# Redesigning a nanobody against an EthD family reductase

The starting design is a nanobody that rests all three CDR loops on a patch of an EthD family reductase where hydrophobic and acidic residues lie side by side. Every structure and binding outcome here is computed, not measured.

Target: MSKSMLLVLTNPVPGKEAEFEAWYEQQHVPEVLDIPGYVAASRWKKSHLVWPSGRPSVDQSRAALYTVEGDLEEAINALTSRVADGTIVLPDCIDIESIGITPYEFISDTE

Starting nanobody: EVQLVESGGGLVQPGGSLRLSCTTSTSNLWLYGLGWYRQAPGKQRELVASISRAGITNYADSMKGRFTISRDNARNTVFLEMNNLTTEDTAVYYCNAVARGLSGRLLDYWGQGTQVTVSS

In silico complex, binder last:
């Protein structure tokens, strides 16, 4: 069984941060985890601390990491089709213009 | 803000073909409905073809069977394949991207256009 990660970088719409957090945690993550292949999720907020040698390389203030097992292309298509047909609804508290999604394939674990 | 850049226009003889491309600056094109419009001198801008997020296409009556819209979300690009062109197809062709949130807010972006000229 192949293992992958889907890194989802997002911004809440300014002024709608509380609505964004509630929606993401209470509705969105559960909906994504109901999709075949999506087996785990974690959510992260960008730290106010910056790396000493430079600026952060991303503009988004939130990250979600989804663990995907099985065929990655099928998992991507399953998510995108549900968004496209309205089964998964993106509310007006998420900034759709700044969404960044990158699939990664597993290499190794370190102890 | 999404920027749209059309290409592939030019001069072509009647009966000829052209393929227009529209490259977008967003990595999230899959969240937009897409369209091609055209405007001939002295006329109103008119819909040529549209394609929804789900891939559902719609064509103006005069383009039926001659034009094909497609999208490549992985490359953030939308295409218009135009066949059997006539002088009536001479116009500036514009790419369009539209998205709506639950509140009904319209995100509506347009390219600068590419000229298509059909003449013998």
């Amino acid at each position: 069984m192949s293992k992958s990660m889907l890194l989802v970088l997002t911004n809440p719409v300014p002024g709608k941060e509380a609505e964004f957090e509630a929606w993401y945690e209470q509705q969105h993550v559960p909906e994504v985890l109901d999709i075949p292949g999506y087996v785990a999720a974690s959510r992260w907020k960008k730290s106010h601390l910056v790396w000493p040698s430079g600026r952060p390389s991303v503009d988004q203030s939130r990250a979600a990491l989804y663990t995907v097992e099985g065929d990655l292309e099928e998992a991507i298509n399953a998510l995108t089709s549900r968004v496209a047909d309205g089964t998964i609804v993106l509310p007006d508290c998420i900034d759709i213009e700044s969404i960044g999604i990158t699939p990664y394939e597993f290499i190794s674990d370190t102890e | 803000e999404v920027q749209l850049v059309e290409s592939g226009g030019g001069l072509v003889q009647p009966g000829g073909s052209l393929r227009l491309s529209c490259t977008t600056s967003t990595s999230n094109l899959w969240l937009y409905g897409l369209g091609w419009y055209r405007q001939a001198p002295g006329k109103q801008r008119e819909l040529v073809a549209s394609i929804s997020r789900a891939g559902i296409t719609n064509y103006a009556d005069s383009m039926k069977g001659r034009f094909t819209i497609s999208r490549d979300n992985a490359r953030n690009t939308v295409f218009l394949e135009m066949n059997n062109l006539t002088t009536e197809d001479t116009a500036v062709y514009y790419c369009n991207a539209v998205a709506r949130g639950l509140s009904g807010r319209l995100l509506d972006y347009w390219g600068q256009g590419t000229q298509v000229t059909v003449s013998s």

Numbering is sequential along each chain, not an antibody scheme. In CDR1, N28 hydrogen-bonds to the backbone of target I96 and I99, W30 lies against target T80 and V83, and L31 meets target L90. R53 in CDR2 bonds to the backbone of target V83 and A84.

In CDR3, L102 covers target V89 and P91, S103 bonds to target D92, and L107 leans on target I96 and E97. The binder's Y109 and E1 backbone also hydrogen-bond to that glutamate.

## Round 1: W30P

W30P in CDR1 is predicted to bind worse than the starting design. The tryptophan covers target T80 and V83, whereas the proline variant cannot be placed reliably. Proline removes a broad aromatic surface and restricts the backbone, and either could matter.

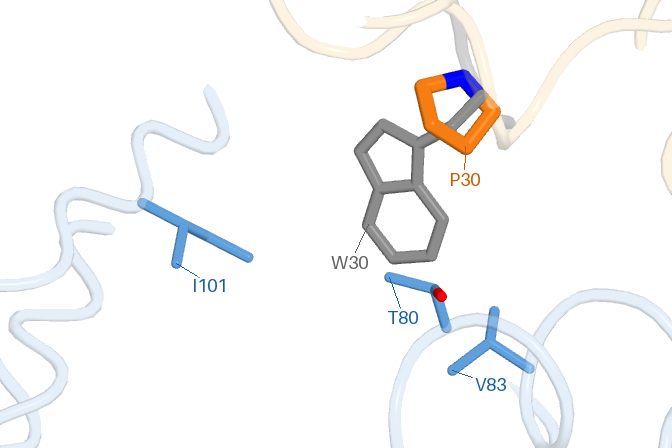
W30P beside target T80, V83 and I101, with the old side chain gray, the new one orange and target residues blue. The close-ups each come from a single predicted structure, whose polar contacts are dashed; the discussion ignores those that don't recur across predictions.

## Round 2: N28R and L31R

Two CDR1 arginines, N28R and L31R, are expected to reduce affinity. No dependable pose emerges. Long, charged side chains probably suit neither N28's close bonding to the target backbone nor L31's greasy contact with target L90, though their effects aren't separated.

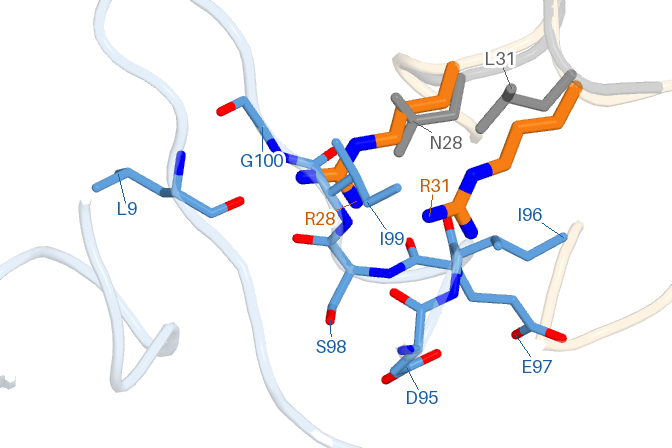
N28R and L31R near target L9, I96, E97 and I99.

## Round 3: L107H and Y109N

With L107H and Y109N in CDR3, predicted binding is weaker. The original pair supplies packing on target I96 and E97 plus a hydrogen bond to the latter. More polar replacements may cover this spot poorly, but their placement is uncertain.

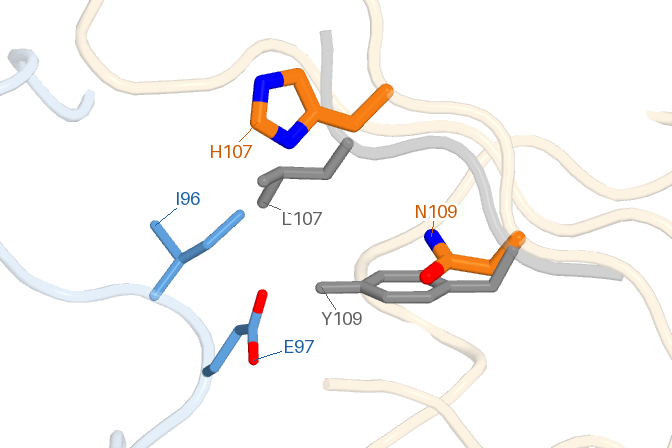
L107H and Y109N beside target I96 and E97.

## Round 4: Y32G

Y32G in CDR1 is computed to be unfavorable, so the starting design remains the current lead. The tyrosine only grazes target I96 and E97, yet the variant has no reliable pose. Contacts explain little here; perhaps the ring supports the loop.

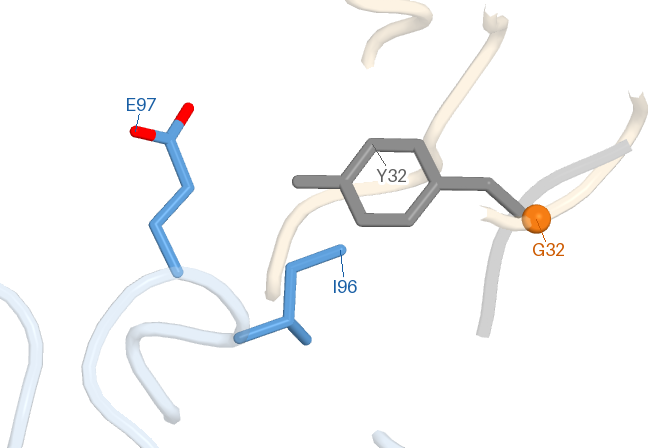
Y32G next to target I96 and E97.

## Round 5: A99M and L102K

Together, A99M and L102K in CDR3 are predicted to boost binding, and both carry forward. Methionine settles against target I96, which alanine hardly reaches. Lysine keeps leucine's packing on target V89 and P91, adding a hydrogen bond to target Q27 and a backbone-to-backbone bond with target L90. Its hydrocarbon stem and polar tip allow both kinds of contact.

The surroundings shift too. Binder T26 and Y32 replace E1 and Y109 as hydrogen-bond partners of target E97, and binder L107 leaves target I96. Neither change can take sole credit.

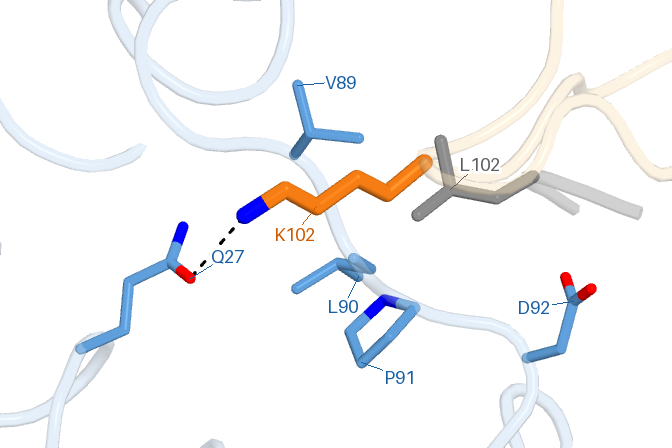
L102K among target Q27, V89, L90, P91 and D92.

## Round 6: R53P and L106E

R53P in CDR2 with L106E in CDR3 is expected to enhance affinity, and the pair joins the current lead. Proline stays against target A84 but gives up arginine's bonds to the target backbone. Binder position 106 has no lasting contact before or after. The contacts don't explain the gain, though a stiffer CDR2 is one possibility.

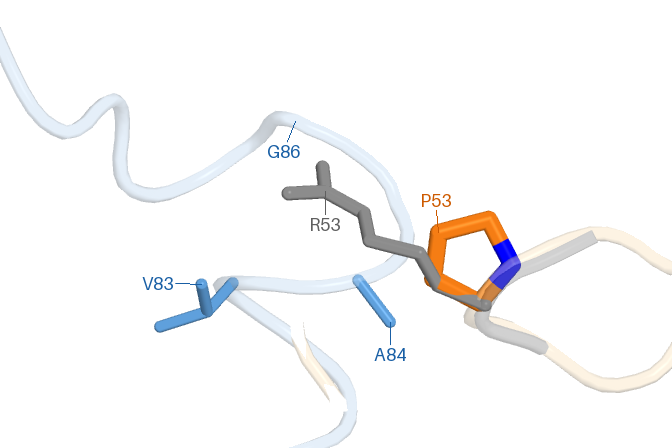
R53P beside target V83, A84 and G86.

## Round 7: Y32F and K102L

Combining Y32F with the reversion K102L is predicted to diminish binding. Phenylalanine rests on target I96 but lacks the hydroxyl that bonds to target E97. In the current lead, K102 simply lies against target V89; leucine keeps that contact, adds target P91 and makes a backbone bond with target L90. The missing hydroxyl is therefore a plausible cause, although losing lysine's charge could also count.

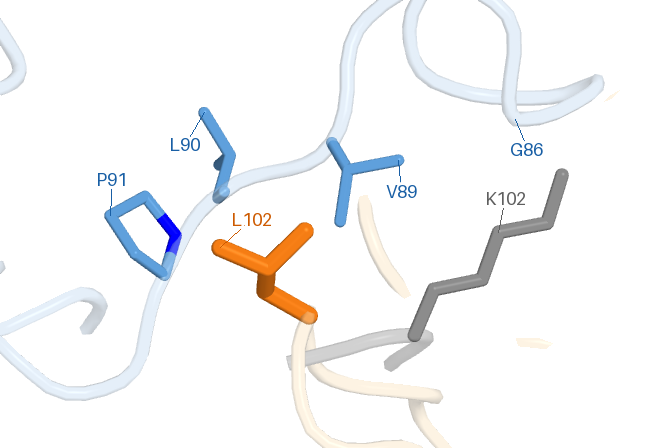
K102L with target G86, V89, L90 and P91.

## Round 8: K102E and S103D

K102E and S103D in CDR3 leave predicted binding about the same and are not kept. Glutamate trades lysine's contact with target V89 for target P91 and a bond to the backbone of target D92, but sits near the like charges of target E19 and D92. Aspartate loses serine's faint contacts. Gains and penalties may cancel.

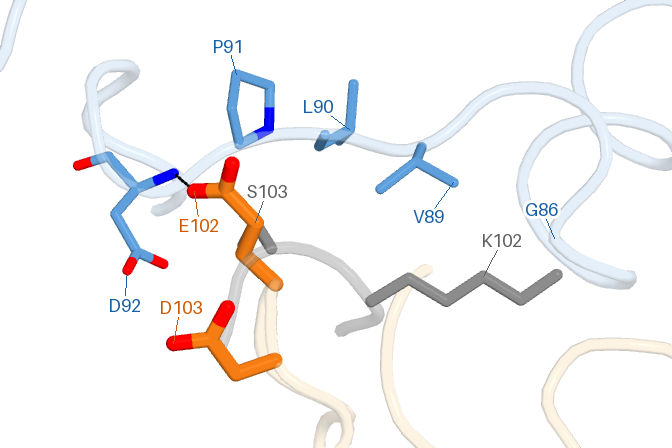
K102E and S103D near target V89, L90, P91 and D92.

## Round 9: N28Y

N28Y in CDR1 is predicted to bind far worse. Asparagine's compact amide bonds to the backbone of target I96 and I99, while the tyrosine variant finds no convincing pose. A bulky ring probably cannot reproduce that geometry, which fits the earlier result with arginine.

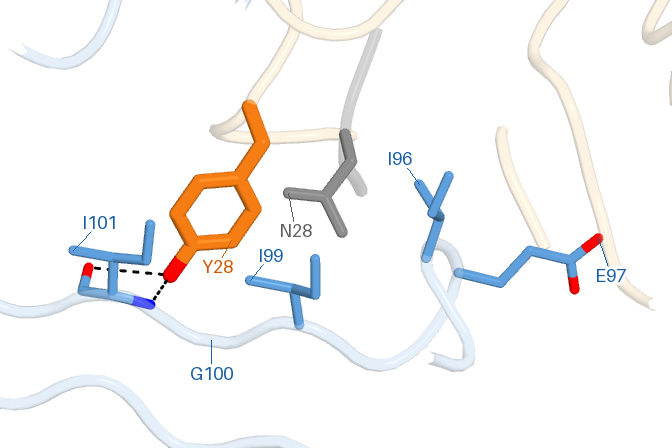
N28Y near target I96, E97, I99 and I101.

## Round 10: L31F and K102Q

Predicted binding is much weaker with L31F and K102Q. In the current lead, L31 nestles against target L90 and I96, and K102 against target V89. The new contacts are uncertain. Phenylalanine may be too large for leucine's space, but glutamine's part isn't isolated.

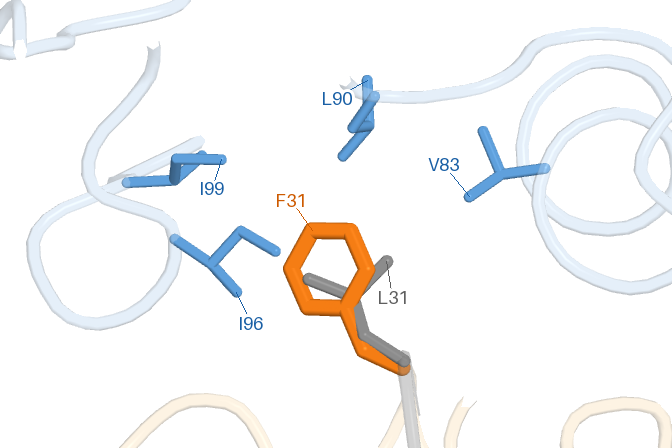
L31F among target V83, L90, I96 and I99.

## Round 11: T26A and P53N

The pair T26A and P53N is computed to be strongly unfavorable and gives no trustworthy pose. Alanine lacks the hydroxyl that threonine can offer target E97, and asparagine replaces a rigid ring lying on target A84. Either loss could be responsible.

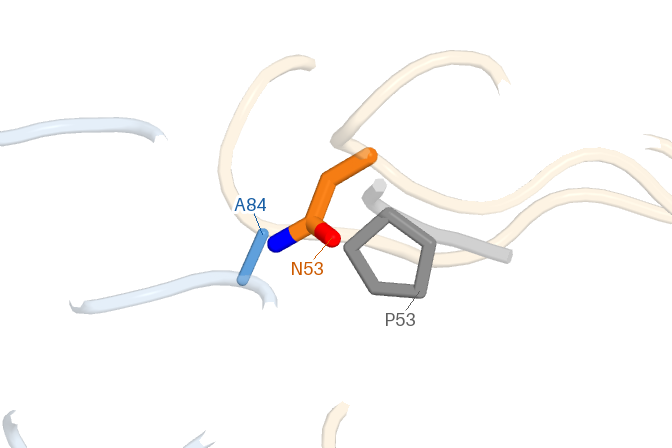
P53N beside target A84.

## Round 12: T26Y and N28F

T26Y and N28F in CDR1 are expected to reduce affinity sharply. Both put large rings where small polar residues bond to the target, at its E97 and its I96 and I99 backbone respectively. The variant cannot be positioned with confidence, but crowding and lost hydrogen bonds are reasonable suspects.

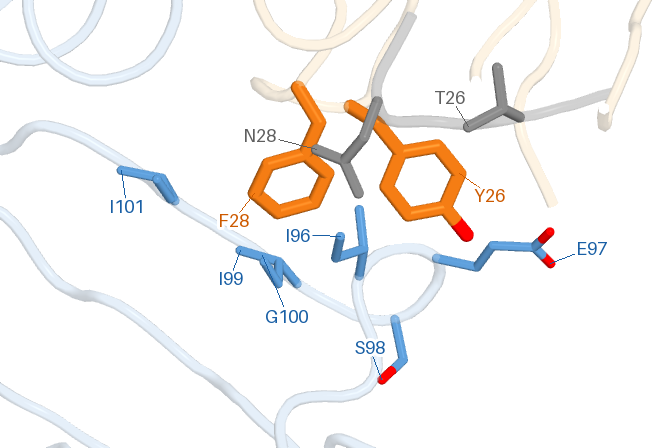
T26Y and N28F along target I96 through I101.

## Round 13: S27G and S103G

With S27G in CDR1 and S103G in CDR3, the nanobody is predicted to bind much worse. S27 only brushes target E97, and S103 skims target V89, L90 and D92, so lost contacts hardly account for it. The pose is unresolved, and the glycines may make the loops too flexible.

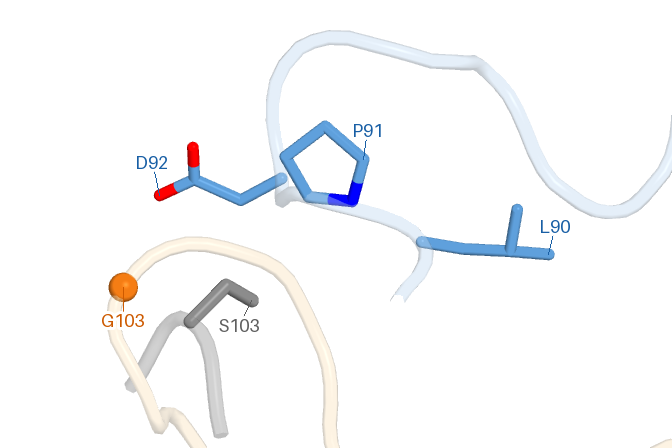
S103G near target L90, P91 and D92.

## Round 14: S27I and L31Y

S27I plus L31Y is predicted to diminish binding greatly, leaving no reliable pose. Isoleucine replaces a small polar residue at the edge of target E97, and tyrosine replaces the leucine against target L90 and I96. As with phenylalanine, a ring may fit poorly there, though again a second change clouds the reading.

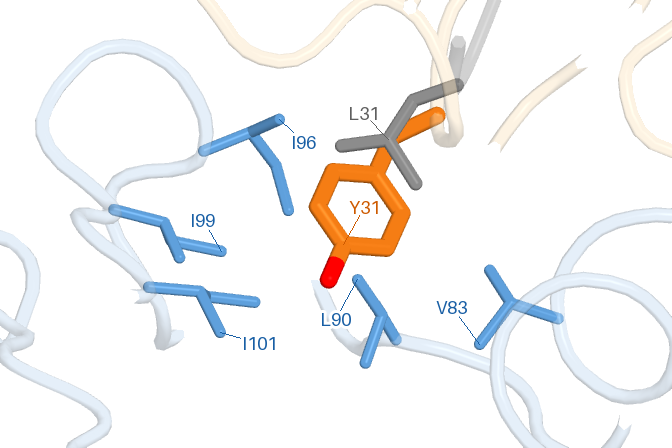
L31Y among target V83, L90, I96 and I99.

## Round 15: L31R and S103D

L31R with S103D is computed to be highly unfavorable. Neither new side chain can be placed dependably. Serine's contacts are faint, and S103D is tolerated alongside K102E in round 8, so suspicion falls on putting arginine's charge against hydrophobic target L90 and I96.

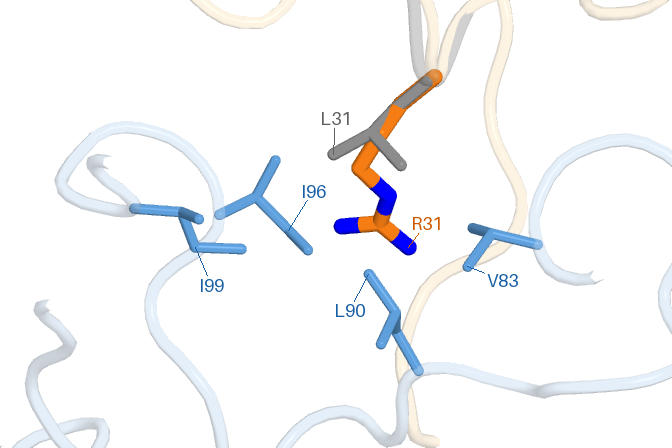
L31R near target V83, L90, I96 and I99.

## Round 16: G101L

G101L in CDR3 is predicted to bind far better and becomes part of the current lead. Glycine makes no consistent contact, while leucine lies against target D92. This lone change earns the credit, probably by adding contact surface and perhaps by steadying the loop. Even an acidic residue has carbon atoms that a nonpolar side chain can rest on.

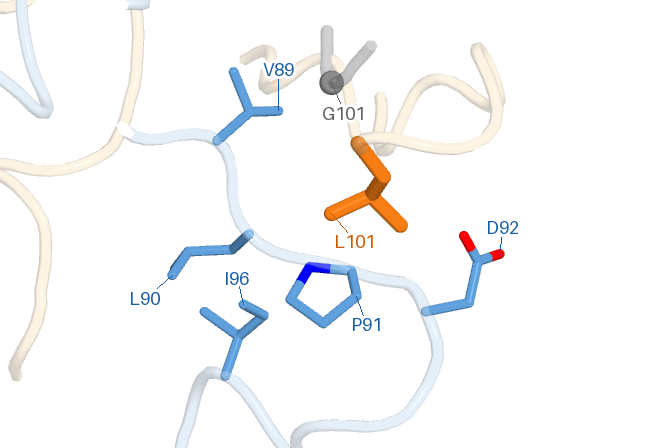
G101L with target V89, L90, P91, D92 and I96.

## Round 17: S27T and P53I

After S27T and P53I, predicted binding is weaker, so both are dropped. Threonine turns serine's glancing contact with target E97 into a hydrogen bond, and isoleucine sits on target A84 as proline does. These contacts don't explain the decline; losing proline's rigidity might.

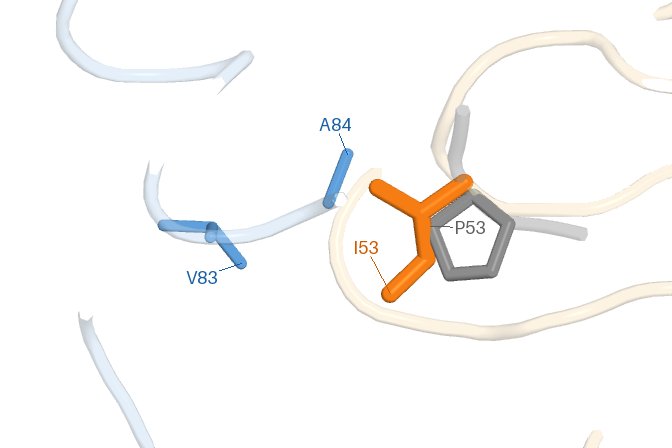
P53I beside target V83 and A84.

## The final design and what the target wants

The best design is the one from round 16, carrying R53P, A99M, G101L, L102K and L106E. Its predicted binding is far stronger than the starting design's, and its interface is modelled with confidence.

Final nanobody: EVQLVESGGGLVQPGGSLRLSCTTSTSNLWLYGLGWYRQAPGKQRELVASISPAGITNYADSMKGRFTISRDNARNTVFLEMNNLTTEDTAVYYCNAVMRLKSGRELDYWGQGTQVTVSS

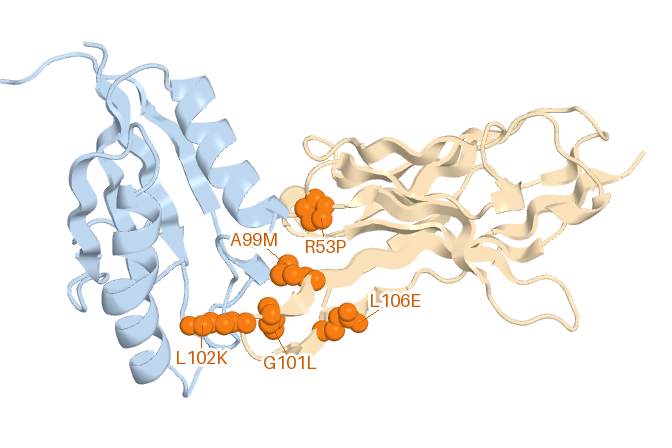
The final complex, with the target pale blue, the binder pale orange and the changed side chains as orange spheres.

The predictions favor a CDR1 that combines precise hydrogen bonds with snug packing. It offers a small amide at 28 for the backbone of target I96 and I99, hydroxyls at 26 and 32 for target E97, tryptophan at 30 for target T80 and V83, and leucine at 31 for target L90. In CDR2, proline at 53 against target A84 looks preferable, though it is never tested alone.

In CDR3, the predictions favor nonpolar reach: M99 onto target I96 and, most clearly, L101 onto target D92. Polar contacts surround these in the final model, where K102 bonds to target Q27 and L90, S103 bonds to target D92, and R105 forms a salt bridge with that same aspartate.

They disfavor bulky residues at binder position 28, proline at 30 and glycine at 32. On the less direct evidence of paired changes, they also argue against rings or charge at 31, removing the hydroxyls that meet target E97, and swapping the loop serines at 27 and 103 for glycine.